User: What is the target, and where does the binder sit?

Expert: It is a toxin from Chromatiaceae, or possibly one domain of it. The binder, a nanobody, is modelled against a mostly helical face. Every structure and binding effect here is computed, not measured.

User: The target sequence is MIYRLSVQAEADLAEIWVYSAEQWNLEQADRYIDALLSRFEWLCENLLLWKPRPEITEGLYSYPQQSHVIYFRAQGDPPGLIEIVRVLHGRMEPARHL

The starting nanobody, our first template, is QVQLQESGGGLVQPGGSLRLSCIASGRTSSPKVYGWFRQVPGKERTFVSGISVSDDSTYYVNSVKGRFTISRDRAKNTVYLQMNSLKPEDTAVYYCAAYDFSLSKRYWGQGTQVTVSS

A model of the two together, with the target as the first chain:
């Protein structure tokens, strides 16, 4: 199983990198992004740990990482692909941004 | 083999303007965010401005808002920083950076000097 980023998720990562570089430093920004990217790969290998979020929308899953929450969907039958839909700060309301 | 090359630095009087360019060349899988950073001697590089390739959203440190504008020419693989109303505290070496999410890799340019002095 592999993952891909939606256009919105790419923009989310760009914003996280820029915000982290501004608030902390570039080294910490790189590490924060690397951890998110590694988590996406980990989710491809750990399907049993996905948290279903049908209360937001059917077929959506989430997983917390650092100060963010990863929102994603499986694609295929059986699943061969995860699409990363959004990466939102934990204080954000997901229904407003999905 | 991806290279970033800055240009457009120089000496300018307070209140003047400069435009920096950052040209991306070589083979790359597609950086998704670009940033401008600056460094004065004895200090670490600090964020100035950034742009997301996916949606062209722009970001600025507070000290440059309203004076600096980041933009991108997709056809030329070039990112610009238009710097207006320059102040002596803007004096620094300016660096272009890019992050490629698919390679999990950040690239730096070599830097271009901006000096704001009477």

Numbering is sequential along each chain, with no antibody scheme. In the nanobody's CDR3, Phe101 rests on target Glu10, Leu13, Ala14 and Ile33, and Ser104 hydrogen-bonds to target Asp34. Can isoleucine in place of Phe101, with threonine in place of Ser104, be regarded as beneficial?

Expert: No, it is predicted to be highly detrimental. No reliable pose emerges, so contacts cannot explain it. Isoleucine may fill the hydrophobic patch poorly, but either mutation could be responsible.

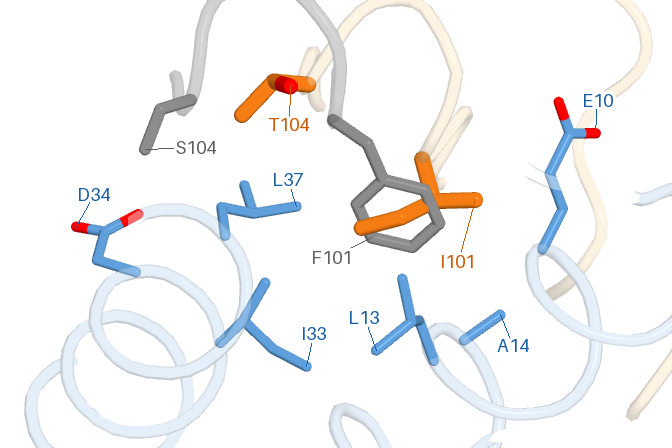
Isoleucine in place of Phe101 and threonine in place of Ser104 near target Leu13, Ile33 and Asp34, with old side chains gray, new ones orange and target residues blue. In every panel, a dashed line is a polar contact in that particular model; the description keeps to bonds found in a majority of the models.

User: Ala97 grazes target Trp17. True or false: phenylalanine in place of Ala97, with tyrosine in place of Phe101 on that patch, changes binding very little.

Expert: False; predicted binding deteriorates sharply. Phe97 packs against target Trp17, while Tyr101 trades target Glu10 and Ala14 for Leu37. The nanobody's Lys32, Val33 and Phe37 also lose packing, suggesting that the added bulk disturbs the fit.

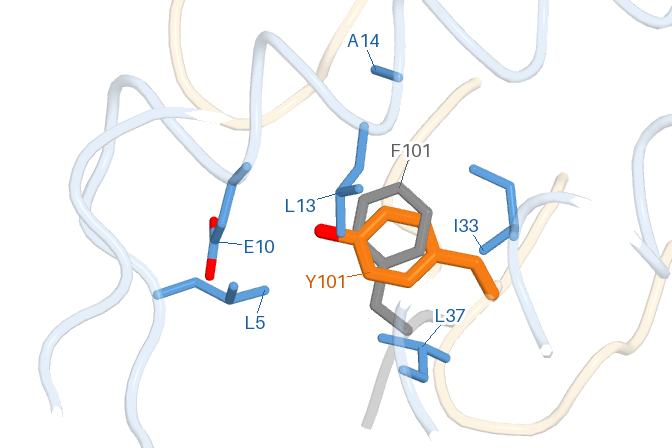
Tyrosine in place of Phe101, with target Leu13, Ile33 and Leu37.

User: Tyr99 lies against target Trp17, Asp30 and Ile33 and, like Ser104, hydrogen-bonds to target Asp34. Would threonine in place of Tyr99, with asparagine in place of Ser104, be an upgrade?

Expert: No, a predicted downgrade. Asn104 touches target Ile33 and hydrogen-bonds to Asp34 and the Asp30 backbone, but Thr99 has no lasting contact and the pose shifts. Threonine is probably too short here.

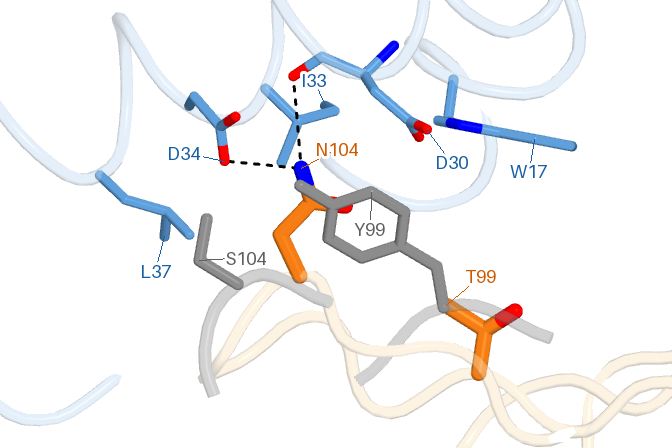
Threonine in place of Tyr99 and asparagine in place of Ser104, with target Trp17, Asp30 and Asp34.

User: Ser102 has no stable contact with the target. Report the expected outcome of threonine in place of Ser102.

Expert: Likely improved, and this design becomes the template. Thr102 makes no stable contact either, so the interface offers no explanation. Its branched side chain might steady CDR3.

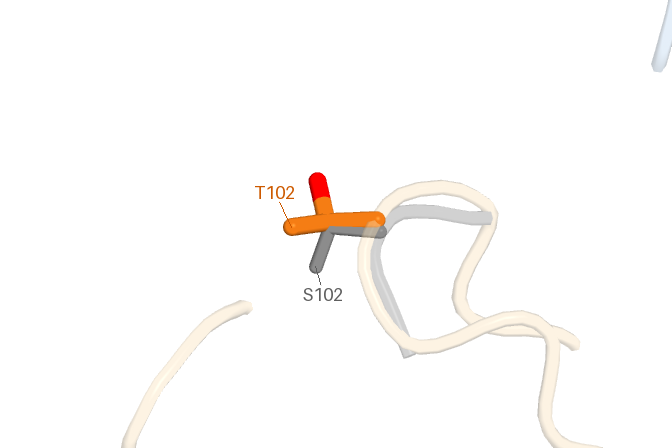
Threonine in place of Ser102, with no target residue close enough to draw.

User: Gly35 in CDR1 just brushes target Trp17. Can isoleucine in place of Gly35 be considered helpful?

Expert: No, it is predicted to be very harmful. Ile35 packs against target Trp17, but Phe101 loses target Glu10 and Arg106 loses target Leu26. Glycine probably leaves room that the tryptophan needs.

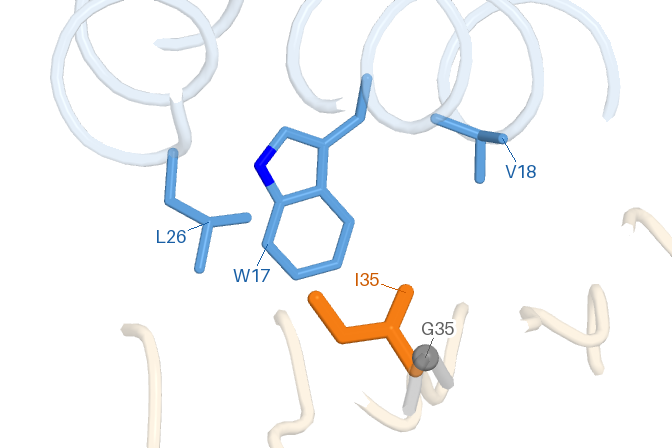
Isoleucine in place of Gly35, with target Trp17, Val18 and Leu26.

User: Lys32 in CDR1 leans on target Glu10. True or false: histidine in place of Lys32 makes little difference.

Expert: False; modelled binding falls steeply. His32 touches and hydrogen-bonds to target Glu10, but Ser54 and Phe101 both lose their contacts with that glutamate. A rigid ring may crowd this corner.

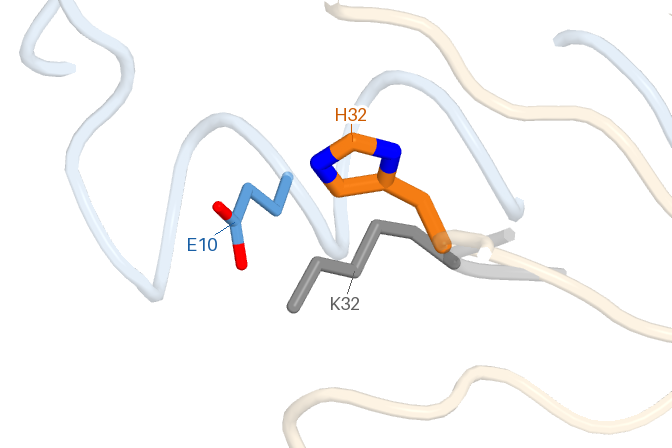
Histidine in place of Lys32, with target Glu10.

User: Phe101 now also reaches target Leu5. Arg106 rests on target Leu26 and forms a salt bridge with Asp30. Suppose someone swapped in tyrosine in place of Phe101 and alanine in place of Arg106. Would that be an upgrade?

Expert: No, a large predicted downgrade, with no trustworthy pose. Burying a hydroxyl and removing a salt bridge could each be costly, but their effects cannot be separated.

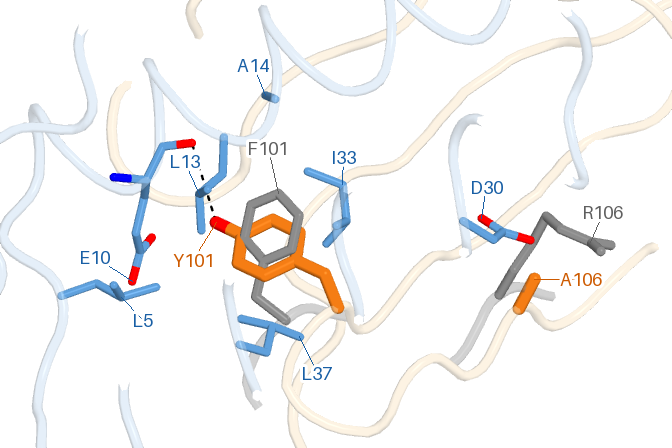
Tyrosine in place of Phe101 and alanine in place of Arg106, with target Leu13, Asp30 and Ile33.

User: Lys32 touches target Glu10, and Phe101 covers its hydrophobic patch. Report the expected outcome of glycine in place of Lys32 with tryptophan in place of Phe101.

Expert: Likely comparable, so the template stays. Trp101 keeps the phenylalanine's partners and Gly32 makes no steady contact, while Ser54 moves its hydrogen bond from target Glu10 to the Val7 backbone. The patch seems to accept a larger aromatic, at least alongside this glycine.

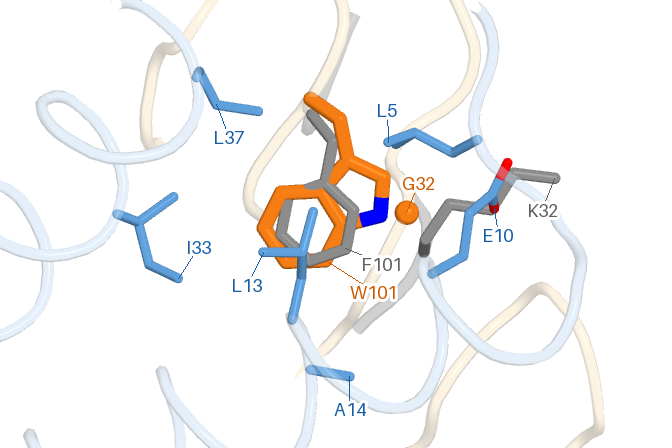
Glycine in place of Lys32 and tryptophan in place of Phe101, with target Leu5, Glu10, Leu13 and Ile33.

User: Tyr99 contacts target Trp17, Asp30 and Ile33, while Lys105 holds on to nothing. Can arginine in place of Tyr99, with glycine in place of Lys105, be regarded as beneficial?

Expert: Yes, the prediction is favorable, and both mutations enter the template. Arg99 still packs against target Trp17 and Ile33 and forms salt bridges with Asp30 and Asp34. Leu103 also settles against target Asp34, though Ser104 loses its hydrogen bond there. A long, positively tipped side chain plausibly suits this greasy but acidic spot, although Gly105 may contribute without touching the target.

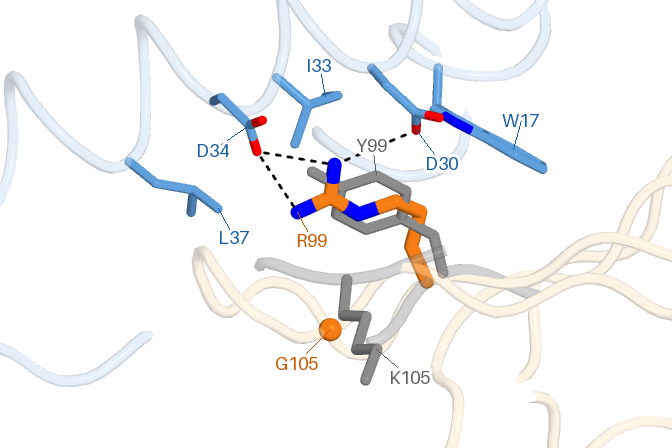
Arginine in place of Tyr99 and glycine in place of Lys105, with target Trp17, Asp30, Ile33 and Asp34.

User: Here Lys32 forms a salt bridge with target Glu10, and Arg106 touches target Asp30 while pairing with Asp34. True or false: tyrosine in place of Lys32, with glutamine in place of Arg106, hardly alters binding.

Expert: False; predicted binding weakens. Gln106 still touches target Asp30, but both salt bridges disappear. Tyr32 moves onto target Leu13 and Ala14, and Phe101 loses Ala14 and Ile33, so the rings may be competing for space.

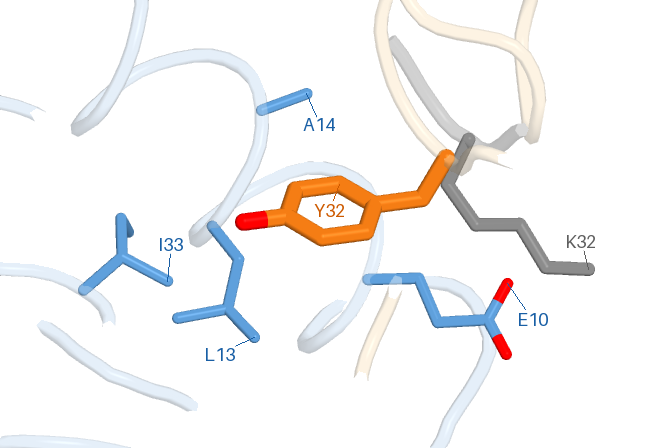
Tyrosine in place of Lys32, with target Glu10, Leu13, Ala14 and Ile33.

User: Ser54 in CDR2 skims target Val7, Glu10 and Ala11, and Arg106 still meets both aspartates. Would alanine in place of Ser54, with serine in place of Arg106, be an upgrade?

Expert: Yes, a predicted upgrade, and the new template. Ala54 nestles against target Glu10 and Ala11. Ser106 hydrogen-bonds to target Trp17 and Asp30, bonds to Asp30 through its backbone too, and touches Leu26. With Arg99 serving the aspartates, a small polar residue may fit better than another arginine, though neither mutation is tested alone.

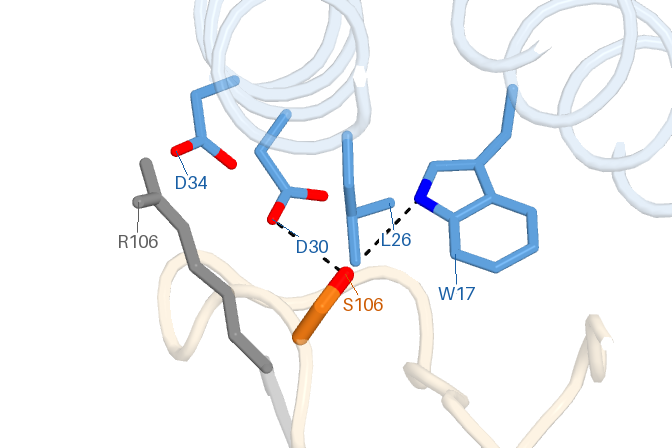
Serine in place of Arg106, with target Trp17, Leu26, Asp30 and Asp34.

User: Ser52 lightly touches target Ala11 and Ala14. Report the expected outcome of threonine in place of Ser52.

Expert: Likely impaired. Thr52 packs against target Ala14, but Ala54 loses target Glu10, Phe101 loses target Leu5, and Ser106 loses its bond to target Trp17. The extra methyl may nudge the nanobody out of position.

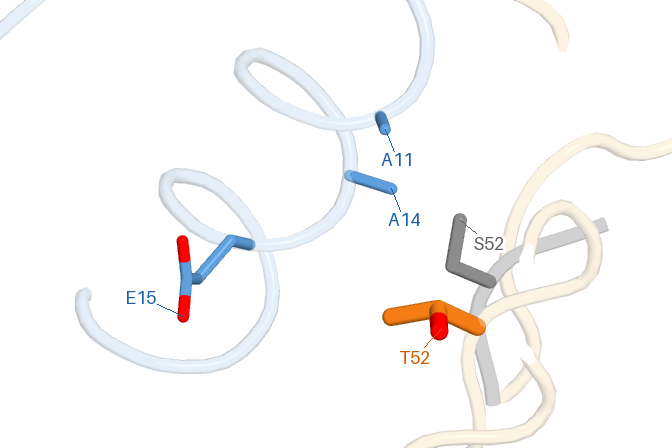
Threonine in place of Ser52, with target Ala11, Ala14 and Glu15.

User: Arg99 lies along target Trp17 and Ile33 and pairs with Asp30 and Asp34. Can isoleucine in place of Arg99 be seen as helpful?

Expert: No, it is predicted to be strongly detrimental. Ile99 keeps only target Trp17, and the Ser106 bond to that residue goes. As with threonine, a short branched side chain apparently cannot replace one that reaches the aspartates.

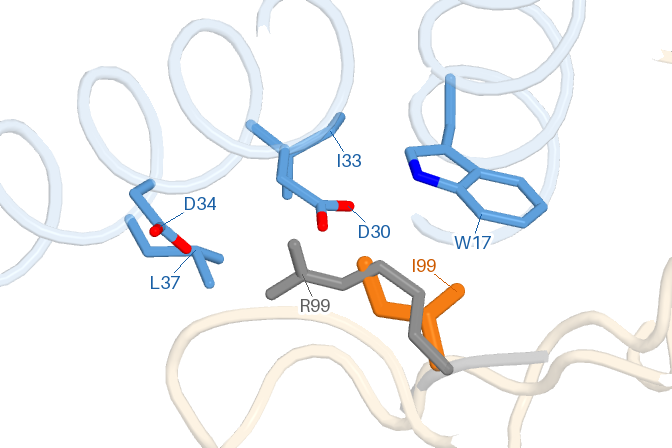
Isoleucine in place of Arg99, with target Trp17, Asp30, Ile33 and Asp34.

User: Asp55 grazes target Ala11, and Ser106 hydrogen-bonds to target Trp17 and Asp30. True or false: glutamate in place of Asp55, with alanine in place of Ser106, changes binding very little.

Expert: False; computed binding declines. Glu55 packs against target Ala11, while Ala54 loses target Glu10. Ala106 retains target Leu26 and the backbone bond to Asp30, but lacks the hydroxyl's bonds. That is a plausible cause, though Glu55 may share the blame.

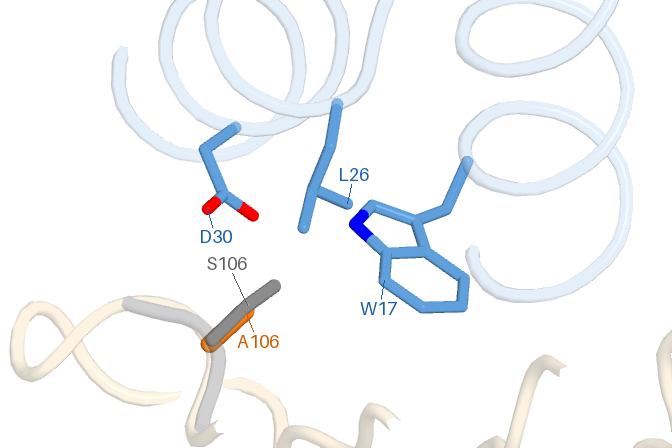
Alanine in place of Ser106, with target Trp17, Leu26 and Asp30.

User: Lys32 still pairs with target Glu10. Suppose someone swapped in arginine in place of Lys32. Would that be an upgrade?

Expert: No, more of a wash in the predictions, and lysine stays. Arg32 keeps both the packing and the salt bridge, so either flexible, positive side chain seems to serve.

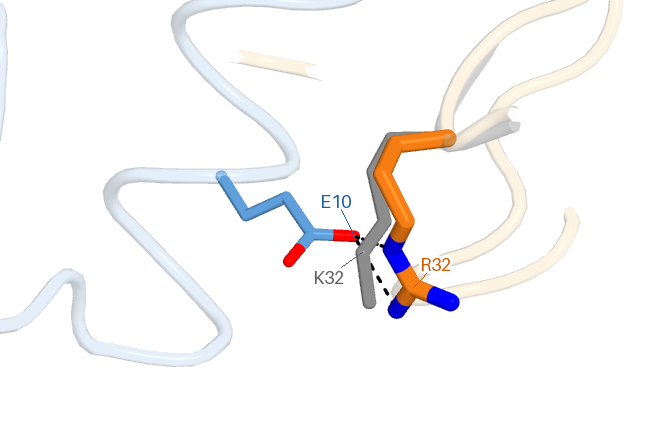
Arginine in place of Lys32, with target Glu10.

User: Leu103 rests on target Asp34 and Leu37, and Ser106 bonds to target Trp17 and Asp30. Report the expected outcome of valine in place of Leu103 with aspartate in place of Ser106.

Expert: Likely impaired. Val103 scarcely reaches the leucine's partners, and Asp106 loses the serine's bonds and puts a negative charge beside target Asp30. New hydrogen bonds from Ser104 and Gly105 to target Asp34 apparently cannot offset the repulsion and thinner packing.

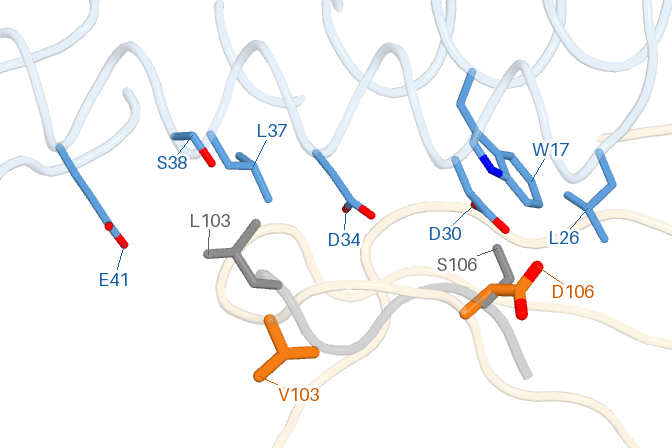
Valine in place of Leu103 and aspartate in place of Ser106, with target Trp17, Asp30, Asp34 and Leu37.

User: Gly105 only brushes target Asp30. Can arginine in place of Gly105, with serine in place of Leu103 against target Asp34 and Leu37, be regarded as beneficial?

Expert: No, it is predicted to be detrimental. Ser103 just grazes target Leu37, Arg105 finds no steady partner, and Ser106 loses target Trp17 and Leu26. Losing leucine's reach or glycine's flexibility could unsettle the loop.

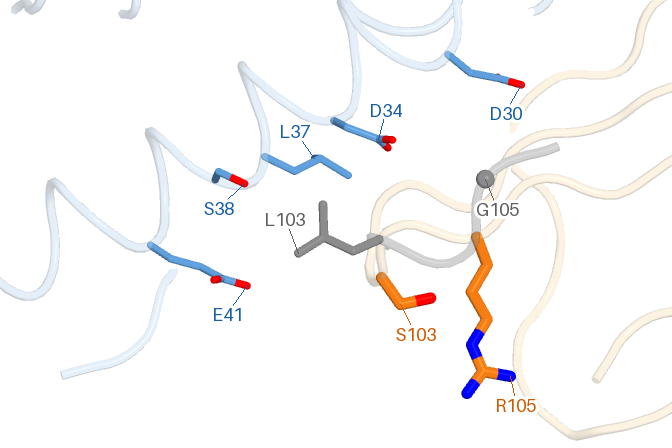
Serine in place of Leu103 and arginine in place of Gly105, with target Asp30, Asp34 and Leu37.

User: The nanobody's Tyr34 and Gly35 both skim target Trp17. True or false: asparagine in place of Tyr34, with proline in place of Gly35, has little effect.

Expert: False; predicted binding deteriorates badly. Asn34 makes no lasting contact. Pro35 presses on target Trp17, while Ala54 and Phe101 lose target Glu10. This echoes the isoleucine at position 35, though backbone strain or the missing tyrosine could also matter.

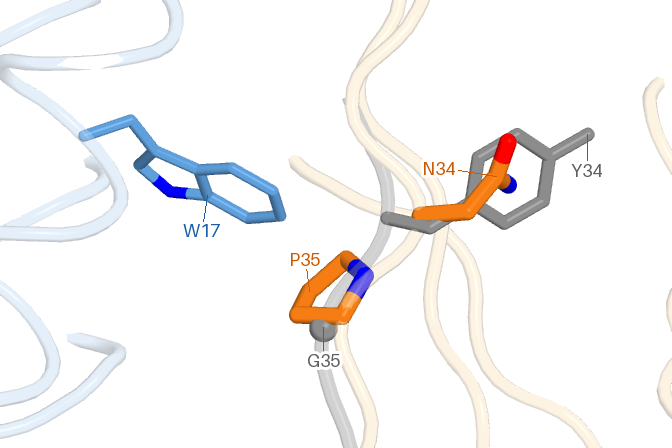
Asparagine in place of Tyr34 and proline in place of Gly35, with target Trp17.

User: Which design comes out best?

Expert: The one with alanine in place of Ser54, arginine in place of Tyr99, threonine in place of Ser102, glycine in place of Lys105 and serine in place of Arg106. It is predicted to bind far better than the start, with a confidently modelled interface.

Its sequence is QVQLQESGGGLVQPGGSLRLSCIASGRTSSPKVYGWFRQVPGKERTFVSGISVADDSTYYVNSVKGRFTISRDRAKNTVYLQMNSLKPEDTAVYYCAARDFTLSGSYWGQGTQVTVSS

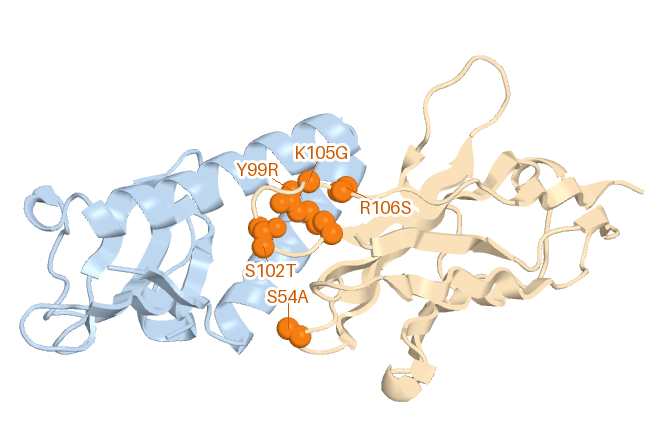
The final complex, with the target pale blue, the nanobody pale orange and side chains that differ from the start as orange spheres.

User: What does this target want from a binder?

Expert: The predictions favor a long, positive side chain at binder position 99, lying along target Trp17 and Ile33 and reaching Asp30 and Asp34. They favor phenylalanine, or possibly tryptophan, at 101 on the patch around target Leu13, leucine at 103 against target Leu37, and a small hydroxyl at 106 between target Trp17 and Asp30. Threonine is preferred to serine at 102, for reasons unknown.

Lysine or arginine suits position 32 beside target Glu10, though glycine is tolerated alongside Trp101. Small residues fit at 35, 52, 54 and 105. The nanobody's Val33, Phe37, Phe47, Tyr59 and Trp108 supply further packing along the target from Ala14 to Leu26, but no mutation tests them.

The predictions argue against bulk at 35, rings at 32 and short branched residues at 99. From paired mutations only, they also discourage a large ring at 97, tyrosine or isoleucine at 101, shorter residues at 103 and negative charge beside target Asp30. A new contact often goes with weaker predicted binding when established ones are lost.